# Designing a minibinder for a bacterial AsnC-type protein

The target is a bacterial protein containing an AsnC-type helix-turn-helix domain, and the sequence shown may be only part of it.

Target sequence: MIKLDHRDIEILRVLAREGRVSKAVLAEKINLSATPAWERLKKLEKHGLVTRYCAEFNLRKLGPHVTLFVAAELTDHTAASFQRFERALERHDEVVGCWALGGGFDYLLHIITRDIEAYQTLIDTMLDARIGIARYFTYIVTKQVKGPSAPPFALLAGQSD

Starting binder, 63 residues: SRISPRRRRAVAELFQQAVEAAARHPDSPEAESLYRQAITFFRKNGLEEQAREAERAYARSRQ

The two are predicted to dock like this:
């Protein structure tokens, strides 16, 4: 387990907010000279704590969309049934996330479609494919109140700053 | 495009759910988009009472 100090935590926060930054910008934001700041970042990357840099997108620039979450319960709770369901999700680009859950439902799906009609087509297609859904509930996002946020790096590293 | 009566009912129910939830967040672009989609769908499919209700909710949300 890597030990992180306050400066390492600030590096992670800068990256989470701003993405890849120059040596000079990083050093300024964490209050170090460029060489020590860069060496710290290189260690975080080499350790694998920082894996890659990705863009964030404003999807409204591509036209309208809706975001939905679906809680799904399968008919059968066997390994074969879970594998069949999970493989089937690969066919649908609209499903941008899926988590297996503990509790009353088996999966939570994160779905983006152009509109509600497109969502209905998607869910009907999945039901017709008989991938084992016994019941499901649809939750339409009406406002994104928070996020995406940086992970709580200080908390996870054992610091309460 | 053509829509079956069963699919029309399912979509109408989702839009009714969306309009009711959107009233809680009238300023959001998501809510505005959902209102517009619902009104268009209801009118296109002859659901005039639901269209009028959605229009009144949208008007109230802009006050």
């Amino acid at each position: 387990m890597i030990k992180l100090d306050h400066r390492d935590i600030e590096i992670l926060r800068v990256l989470a907010r701003e993405g890849r930054v120059s040596k000079a910008v990083l050093a300024e934001k964490i209050n170090l000279s460029a060489t020590p700041a860069w060496e710290r970042l290189k260690k975080l990357e080499k350790h694998g704590l920082v894996t890659r840099y990705c863009a964030e997108f404003n999807l409204r620039k591509l036209g309208p969309h809706v975001t939905l979450f679906v809680a799904a319960e399968l008919t059968d709770h066997t390994a074969a049934s879970f594998q069949r369901f999970e493989r089937a999700l690969e066919r649908h680009d609209e499903v941008v996330g899926c988590w297996a859950l503990g509790g009353g439902f088996d999966y939570l799906l994160h779905i983006i479609t152009r509109d509600i009609e497109a969502y209905q087509t998607l869910i009907d297609t999945m039901l017709d494919a008989r991938i084992g859904i016994a019941r499901y509930f649809t939750y339409i996002v009406t406002k994104q109140v928070k996020g995406p946020s940086a992970p709580p790096f200080a908390l996870l590293a054992g610091q309460s700053d | 495009s053509r829509i079956s009566p069963r699919r029309r009912r399912a979509v109408a129910e989702l839009f009714q759910q969306a309009v009711e939830a959107a009233a809680r967040h009238p300023d959001s672009p998501e809510a505005e988009s959902l209102y517009r989609q619902a009104i268009t769908f209801f009118r296109k499919n002859g659901l005039e009472e639901q269209a009028r209700e959605a229009e009144r909710a949208y008007a109230r949300s802009r006050q």

The target's site combines helical residues (R60, I116, E117, Y119, Q120, T121, D124), strand residues (V66, T138, I140) and loops (P64, H65, R114, D115, V141 to Q144).

Every structure here, and every verdict on whether binding rises, falls or holds, comes from computation rather than measurement. Each round makes substitutions in the reference, the best binder so far, and is compared with it.

## Along binder helix 1

Round 1: What does R7S do in helix 1?

Prediction: Binding is about unchanged. Binder R7 lies against target T121 and hydrogen bonds to it and to the E117 backbone. Serine is probably too short to do the same, but this variant cannot be placed reliably, so its contacts are unknown. R7 stays.

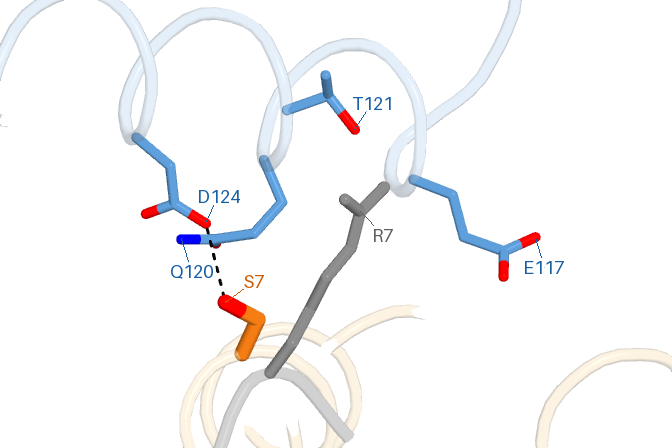
R7S near target E117, Q120, T121 and D124, with the old side chain gray, the new one orange and target residues blue. In every panel, a dashed line is a polar contact in that particular model; the description keeps to bonds found in a majority of the models.

Round 2: What about its neighbor, with R6G?

Prediction: The substitution is expected to be harmless. Binder R6 has no lasting contact with the target, so there may be little to lose, although the variant's position is uncertain. The reference keeps R6.

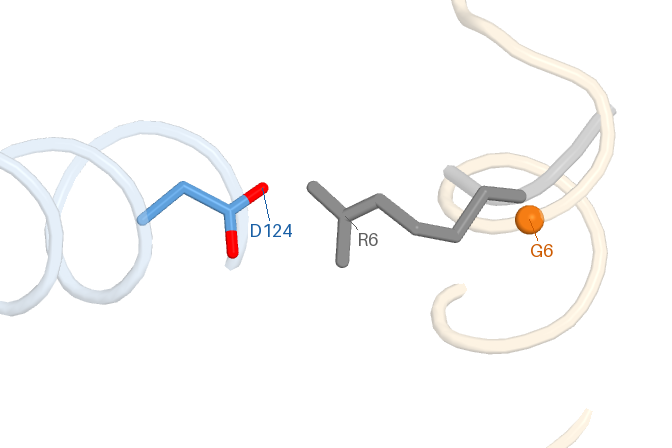
R6G with target D124.

Round 3: How does A21N fare further along the helix?

Prediction: Affinity holds about level. Binder A21 only grazes target T142, and the model cannot say with confidence where the larger, polar asparagine sits. It is not adopted.

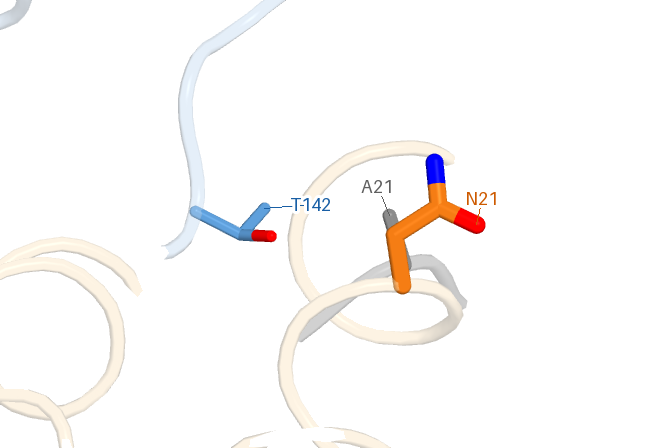
A21N beside target T142.

Round 4: What follows from L14A, in the middle of helix 1?

Prediction: Binding is reduced. Binder L14 nestles among target I116, Y119, T138 and I140, a largely hydrophobic patch between helix and strand. The variant has no reliable placement, but alanine would plausibly leave this space underfilled. L14 stays.

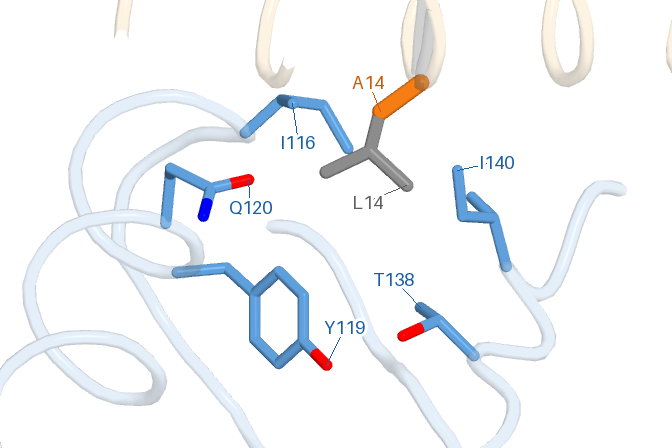
L14A laid onto the earlier design's pose, with target I116, Y119, Q120, T138 and I140.

Round 5: And L14W at the same position?

Prediction: Tryptophan is predicted to impair binding. Its broad, rigid rings may not fit where leucine does, though the bound arrangement is too uncertain to show a clash. The substitution is dropped.

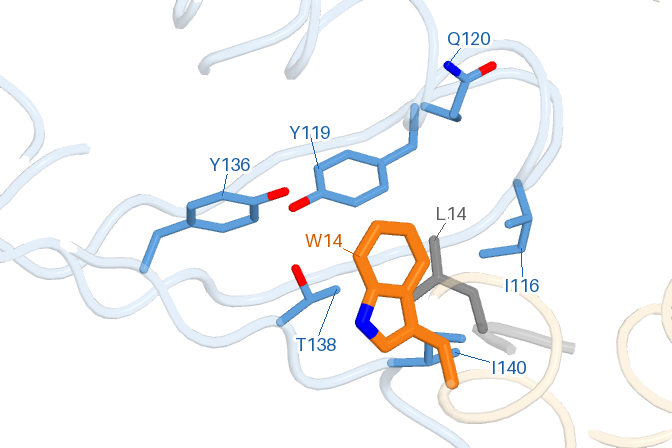
L14W among target I116, Y119, Q120, Y136, T138 and I140.

Round 6: How does L14F compare with the reference?

Prediction: Affinity decreases, again without a trustworthy pose. Since one smaller and two aromatic side chains all do worse, the patch seems to select for leucine's size and branched shape as well as its hydrophobicity. L14 is retained.

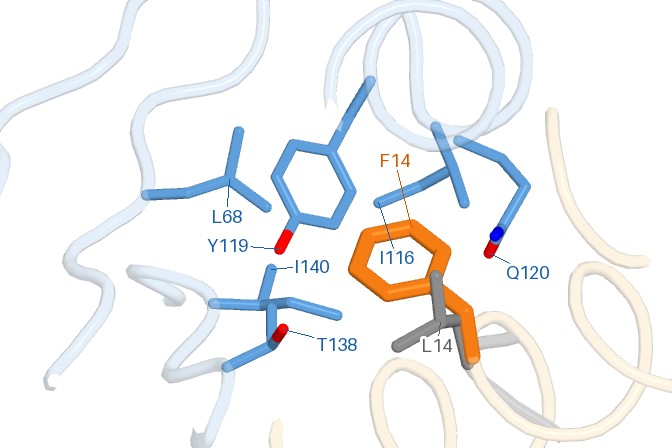
L14F laid onto the earlier design's pose, with target L68, I116, Y119, Q120, T138 and I140.

Round 7: What happens with A21G?

Prediction: Binding is improved. Binder G21 skims target T142 much as alanine does, while binder R7 newly rests against target Q120. Losing a methyl group may let the helix settle differently, but the larger asparagine carries no predicted cost, and the local contacts do not explain the gain. G21 enters the reference.

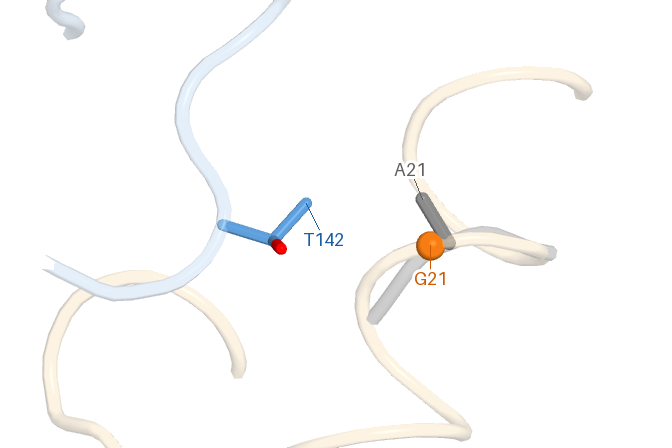
A21G beside target T142.

## Helices 1 and 2 and their connecting loop

Round 8: What do V11I in helix 1 and S33T in helix 2 do together?

Prediction: The pair is predicted to stabilize the complex. Binder V11 touches target Q120, whereas the longer isoleucine also reaches E117. Binder S33 brushes target P64, and threonine extends that light touch to H65 and V66.

Nearby, binder F15 gains contact with target E117, and binder Q37 moves its hydrogen bond from the backbone of target I116 to that of R114. Binder R7 and L34 lose contact with target Q120 and I116, respectively. Each substitution adds a carbon that may improve the fit, but neither can be credited alone. Both are carried forward.

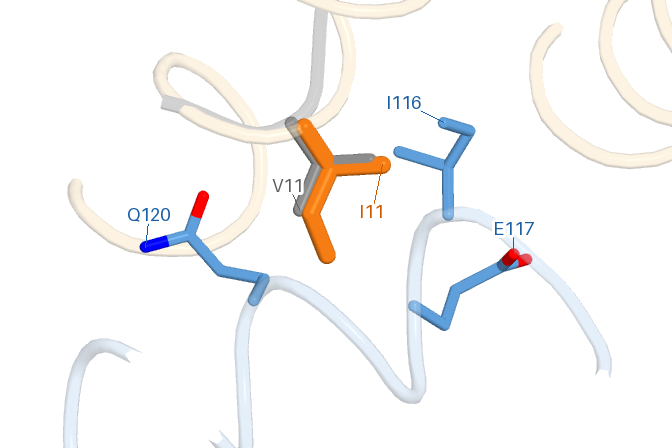
V11I with target I116, E117 and Q120.

Round 9: How does the connecting loop respond to H25Q?

Prediction: Binding stays about the same. Binder H25 leans on target K143, and glutamine touches both K143 and T142. Either polar side chain appears to suit this loop, with no evident benefit from the wider contact. H25 remains.

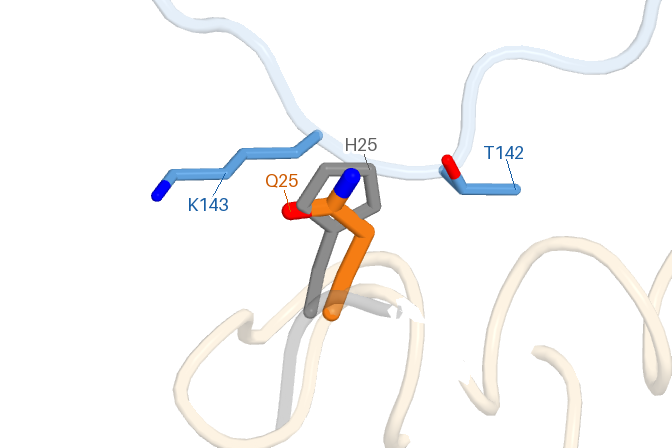
H25Q with target T142 and K143.

Round 10: What is the effect of F15Y in helix 1?

Prediction: Affinity increases. Binder F15 lies against target I116 and E117. Tyrosine preserves that packing and adds hydrogen bonds to E117 and the I116 backbone. Its hydroxyl probably satisfies polar groups that phenylalanine cannot, enough to outweigh a lost hydrogen bond between binder Q17 and the target T138 backbone. Y15 joins the reference.

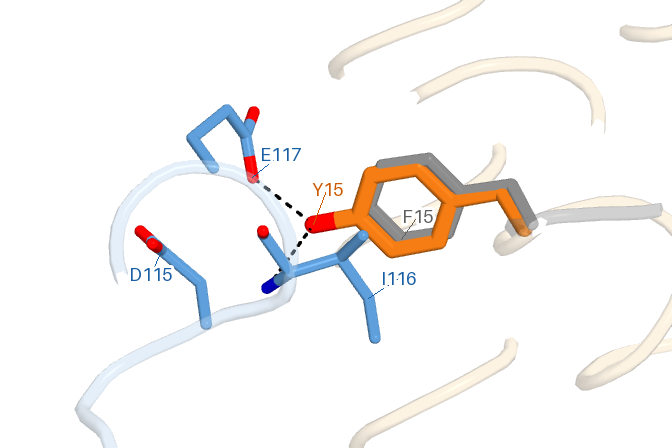
F15Y with target D115, I116 and E117.

Round 11: What comes of A10N, earlier in that helix?

Prediction: The substitution is predicted to be harmless. In this reference, binder A10 makes only glancing contact with target Q120, as does asparagine. Binder R7 forms a salt bridge with target D124, without any clear overall gain. A10 is kept.

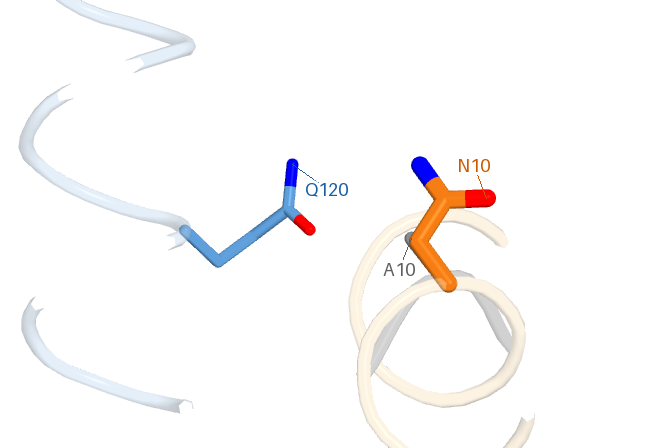
A10N beside target Q120.

## The binder's loops and helices 1 and 3

Round 12: How do A23S in helix 1 and R62K in helix 3 fare together?

Prediction: Binding is essentially unchanged. Neither position engages the target consistently before or after, which probably explains the tolerance. Binder Q17 regains its hydrogen bond to the target T138 backbone, but the pair is not adopted.

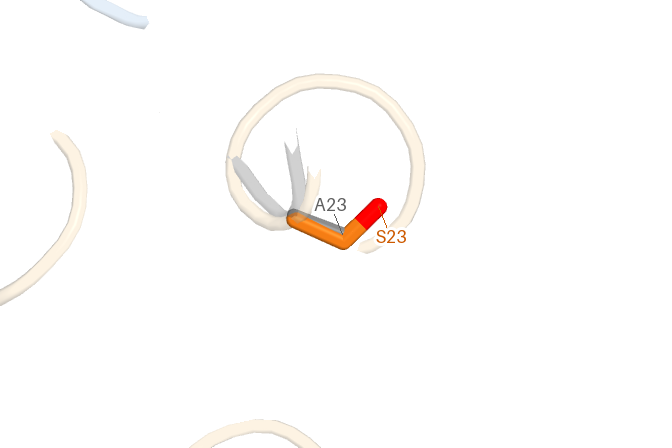
A23S, with no target residue close enough to draw.

Round 13: What does D27E do in the connecting loop?

Prediction: Affinity is much the same. The side chain at binder position 27 grows longer and keeps its negative charge, yet neither version finds a regular partner on the target. The bond from binder Q17 to target T138 appears here too. D27 stays.

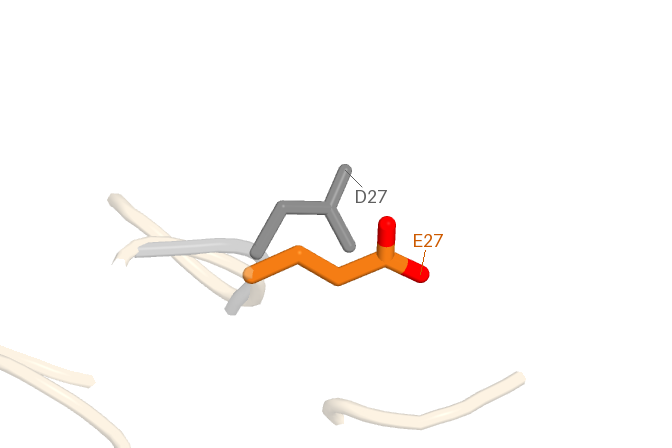
D27E, with no target residue near enough to show.

Round 14: What about R2N, near the binder's N-terminus?

Prediction: Binding is preserved. Neither arginine nor asparagine holds a contact with the target, so this positive charge seems dispensable. Binder R7 again pairs with target D124, and the reference stands.

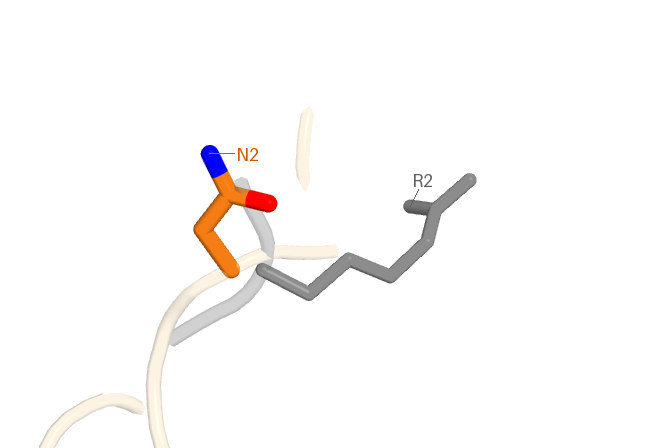
R2N, with no target residue in drawing range.

## Across binder helices 1 and 2

Round 15: What results from A10S in helix 1 combined with L34T in helix 2?

Prediction: Together they are predicted to destabilize the complex. Binder S10 grazes target Q120 just as alanine does. Binder L34, however, fits against target V66, I140 and T142, and the shorter, more polar threonine loses those contacts. The backbone hydrogen bond between binder A31 and target T142 also disappears, while the R7 salt bridge to target D124 forms.

Lost hydrophobic packing at position 34 is the likelier cause, though L34T is not tested alone. Neither substitution is kept.

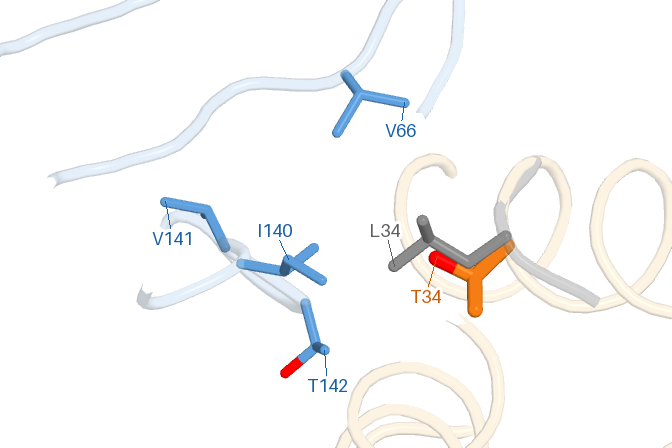
L34T with target V66, I140, V141 and T142.

Round 16: How does Q16E in helix 1 affect the complex?

Prediction: Binding shows no real change. Binder position 16 stays out of regular contact with the target as either residue, so the new negative charge probably matters little. Binder R7 once more bridges to target D124. Q16 is retained.

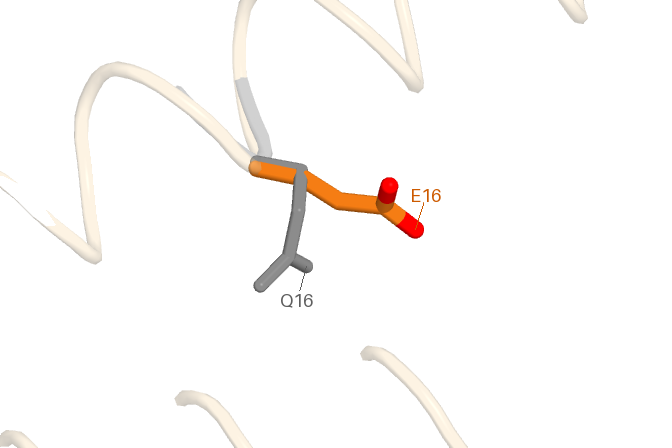
Q16E, with no target residue close enough to draw.

Round 17: What happens next door with Y15N?

Prediction: Affinity decreases sharply. Binder N15 still touches target I116, but loses tyrosine's packing with E117 and its hydrogen bonds to E117 and the I116 backbone. Binder R7 gives up its bond to the E117 backbone, F41 leaves E117, and A31 loses its backbone bond to target T142. The R7 salt bridge to target D124 appears but does not compensate.

Polarity alone seems insufficient here: the ring probably supplies both the packing surface and the reach that positions the hydroxyl. Y15 stays.

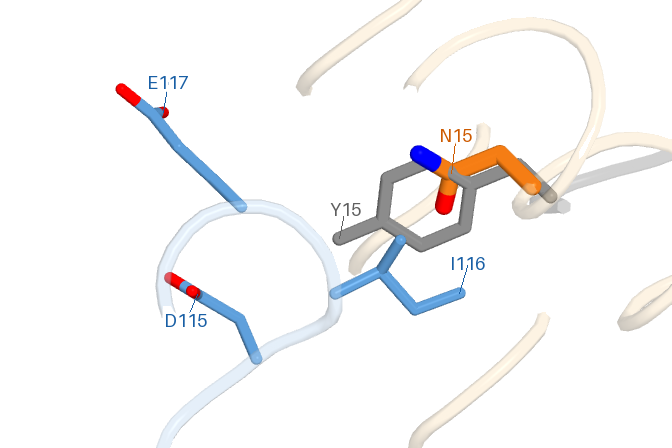
Y15N with target D115, I116 and E117.

Round 18: What does A23S do by itself?

Prediction: It is predicted to be harmless, as it is alongside R62K. Neither alanine nor serine at binder position 23 engages the target, and the returning bond from binder Q17 to target T138 brings no clear benefit. A23 remains.

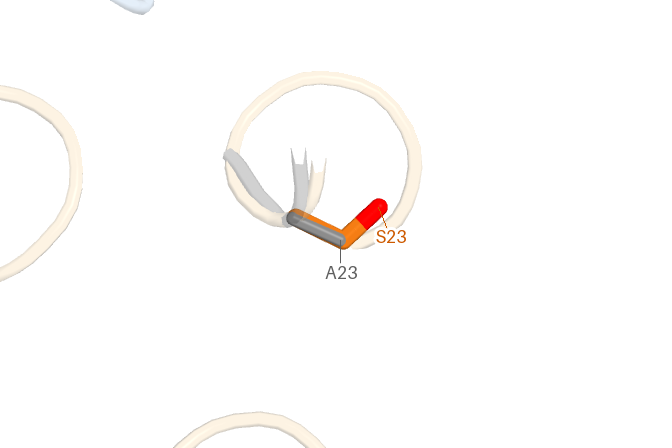
A23S alone, with no target residue near enough to show.

Round 19: How do A22S in helix 1 and Q37E in helix 2 fare as a pair?

Prediction: Binding is reduced. Binder position 22 brushes target T142 as either residue. Binder Q37 rests against target D115 and hydrogen bonds to the R114 backbone, whereas glutamate only skims P64, V66, R114 and D115. Binder Y15 also loses its packing and hydrogen bond with target E117, although R7 and Q17 gain their links to target D124 and T138.

Glutamate lacks glutamine's hydrogen bond donor and may be repelled by D115, but a contribution from A22S cannot be excluded. Both are set aside.

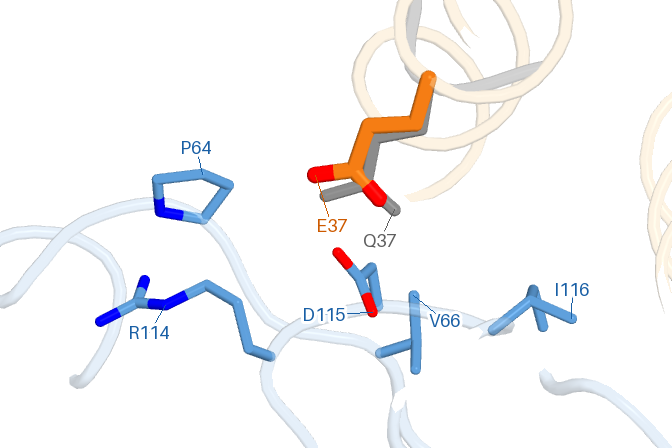
Q37E with target P64, V66, R114, D115 and I116.

## The resulting complex

The best design carries V11I, F15Y, A21G and S33T. Its predicted binding is greatly improved over the start, and its interface is modelled with confidence.

Final binder: SRISPRRRRAIAELYQQAVEGAARHPDSPEAETLYRQAITFFRKNGLEEQAREAERAYARSRQ

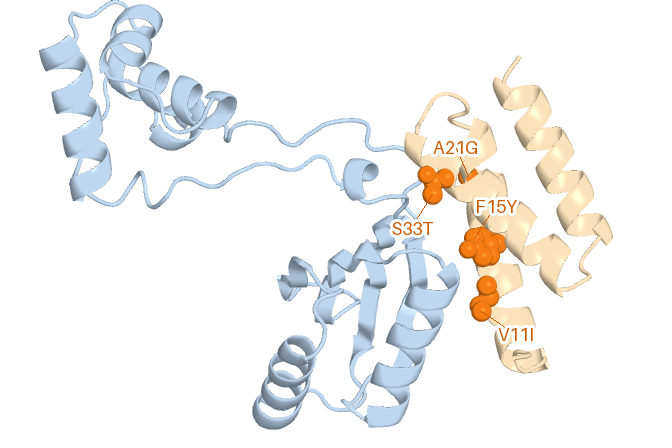
The whole final complex, with the target pale blue, the binder pale orange and side chains that differ from the start as orange spheres.

## What this target wants from a binder

The predictions favor leucine at binder position 14, filling the patch of target I116, Y119, T138 and I140, and tyrosine at 15, combining packing and hydrogen bonds at target I116 and E117. They also favor glycine at 21, for unclear reasons, and I11 and T33 as a pair.

On evidence from paired substitutions, they favor keeping hydrophobic L34 against target V66, I140 and T142, and a neutral amide at binder position 37 beside target R114 and D115. Binder S28, E30 and A31 hydrogen bond to the target backbone at T142 and Q144, though their importance is untested.

The changes to avoid, by these predictions, are alanine or aromatic rings at 14, a short polar residue at 15, and probably threonine at 34 or an acid at 37. The substitutions tried at binder positions 2, 6, 7, 16, 23, 25, 27 and 62 make little predicted difference. Extra polar links to target D124 or T138 appear in both neutral and harmful variants, so the predictions give priority to a close fit around target I116, E117 and I140.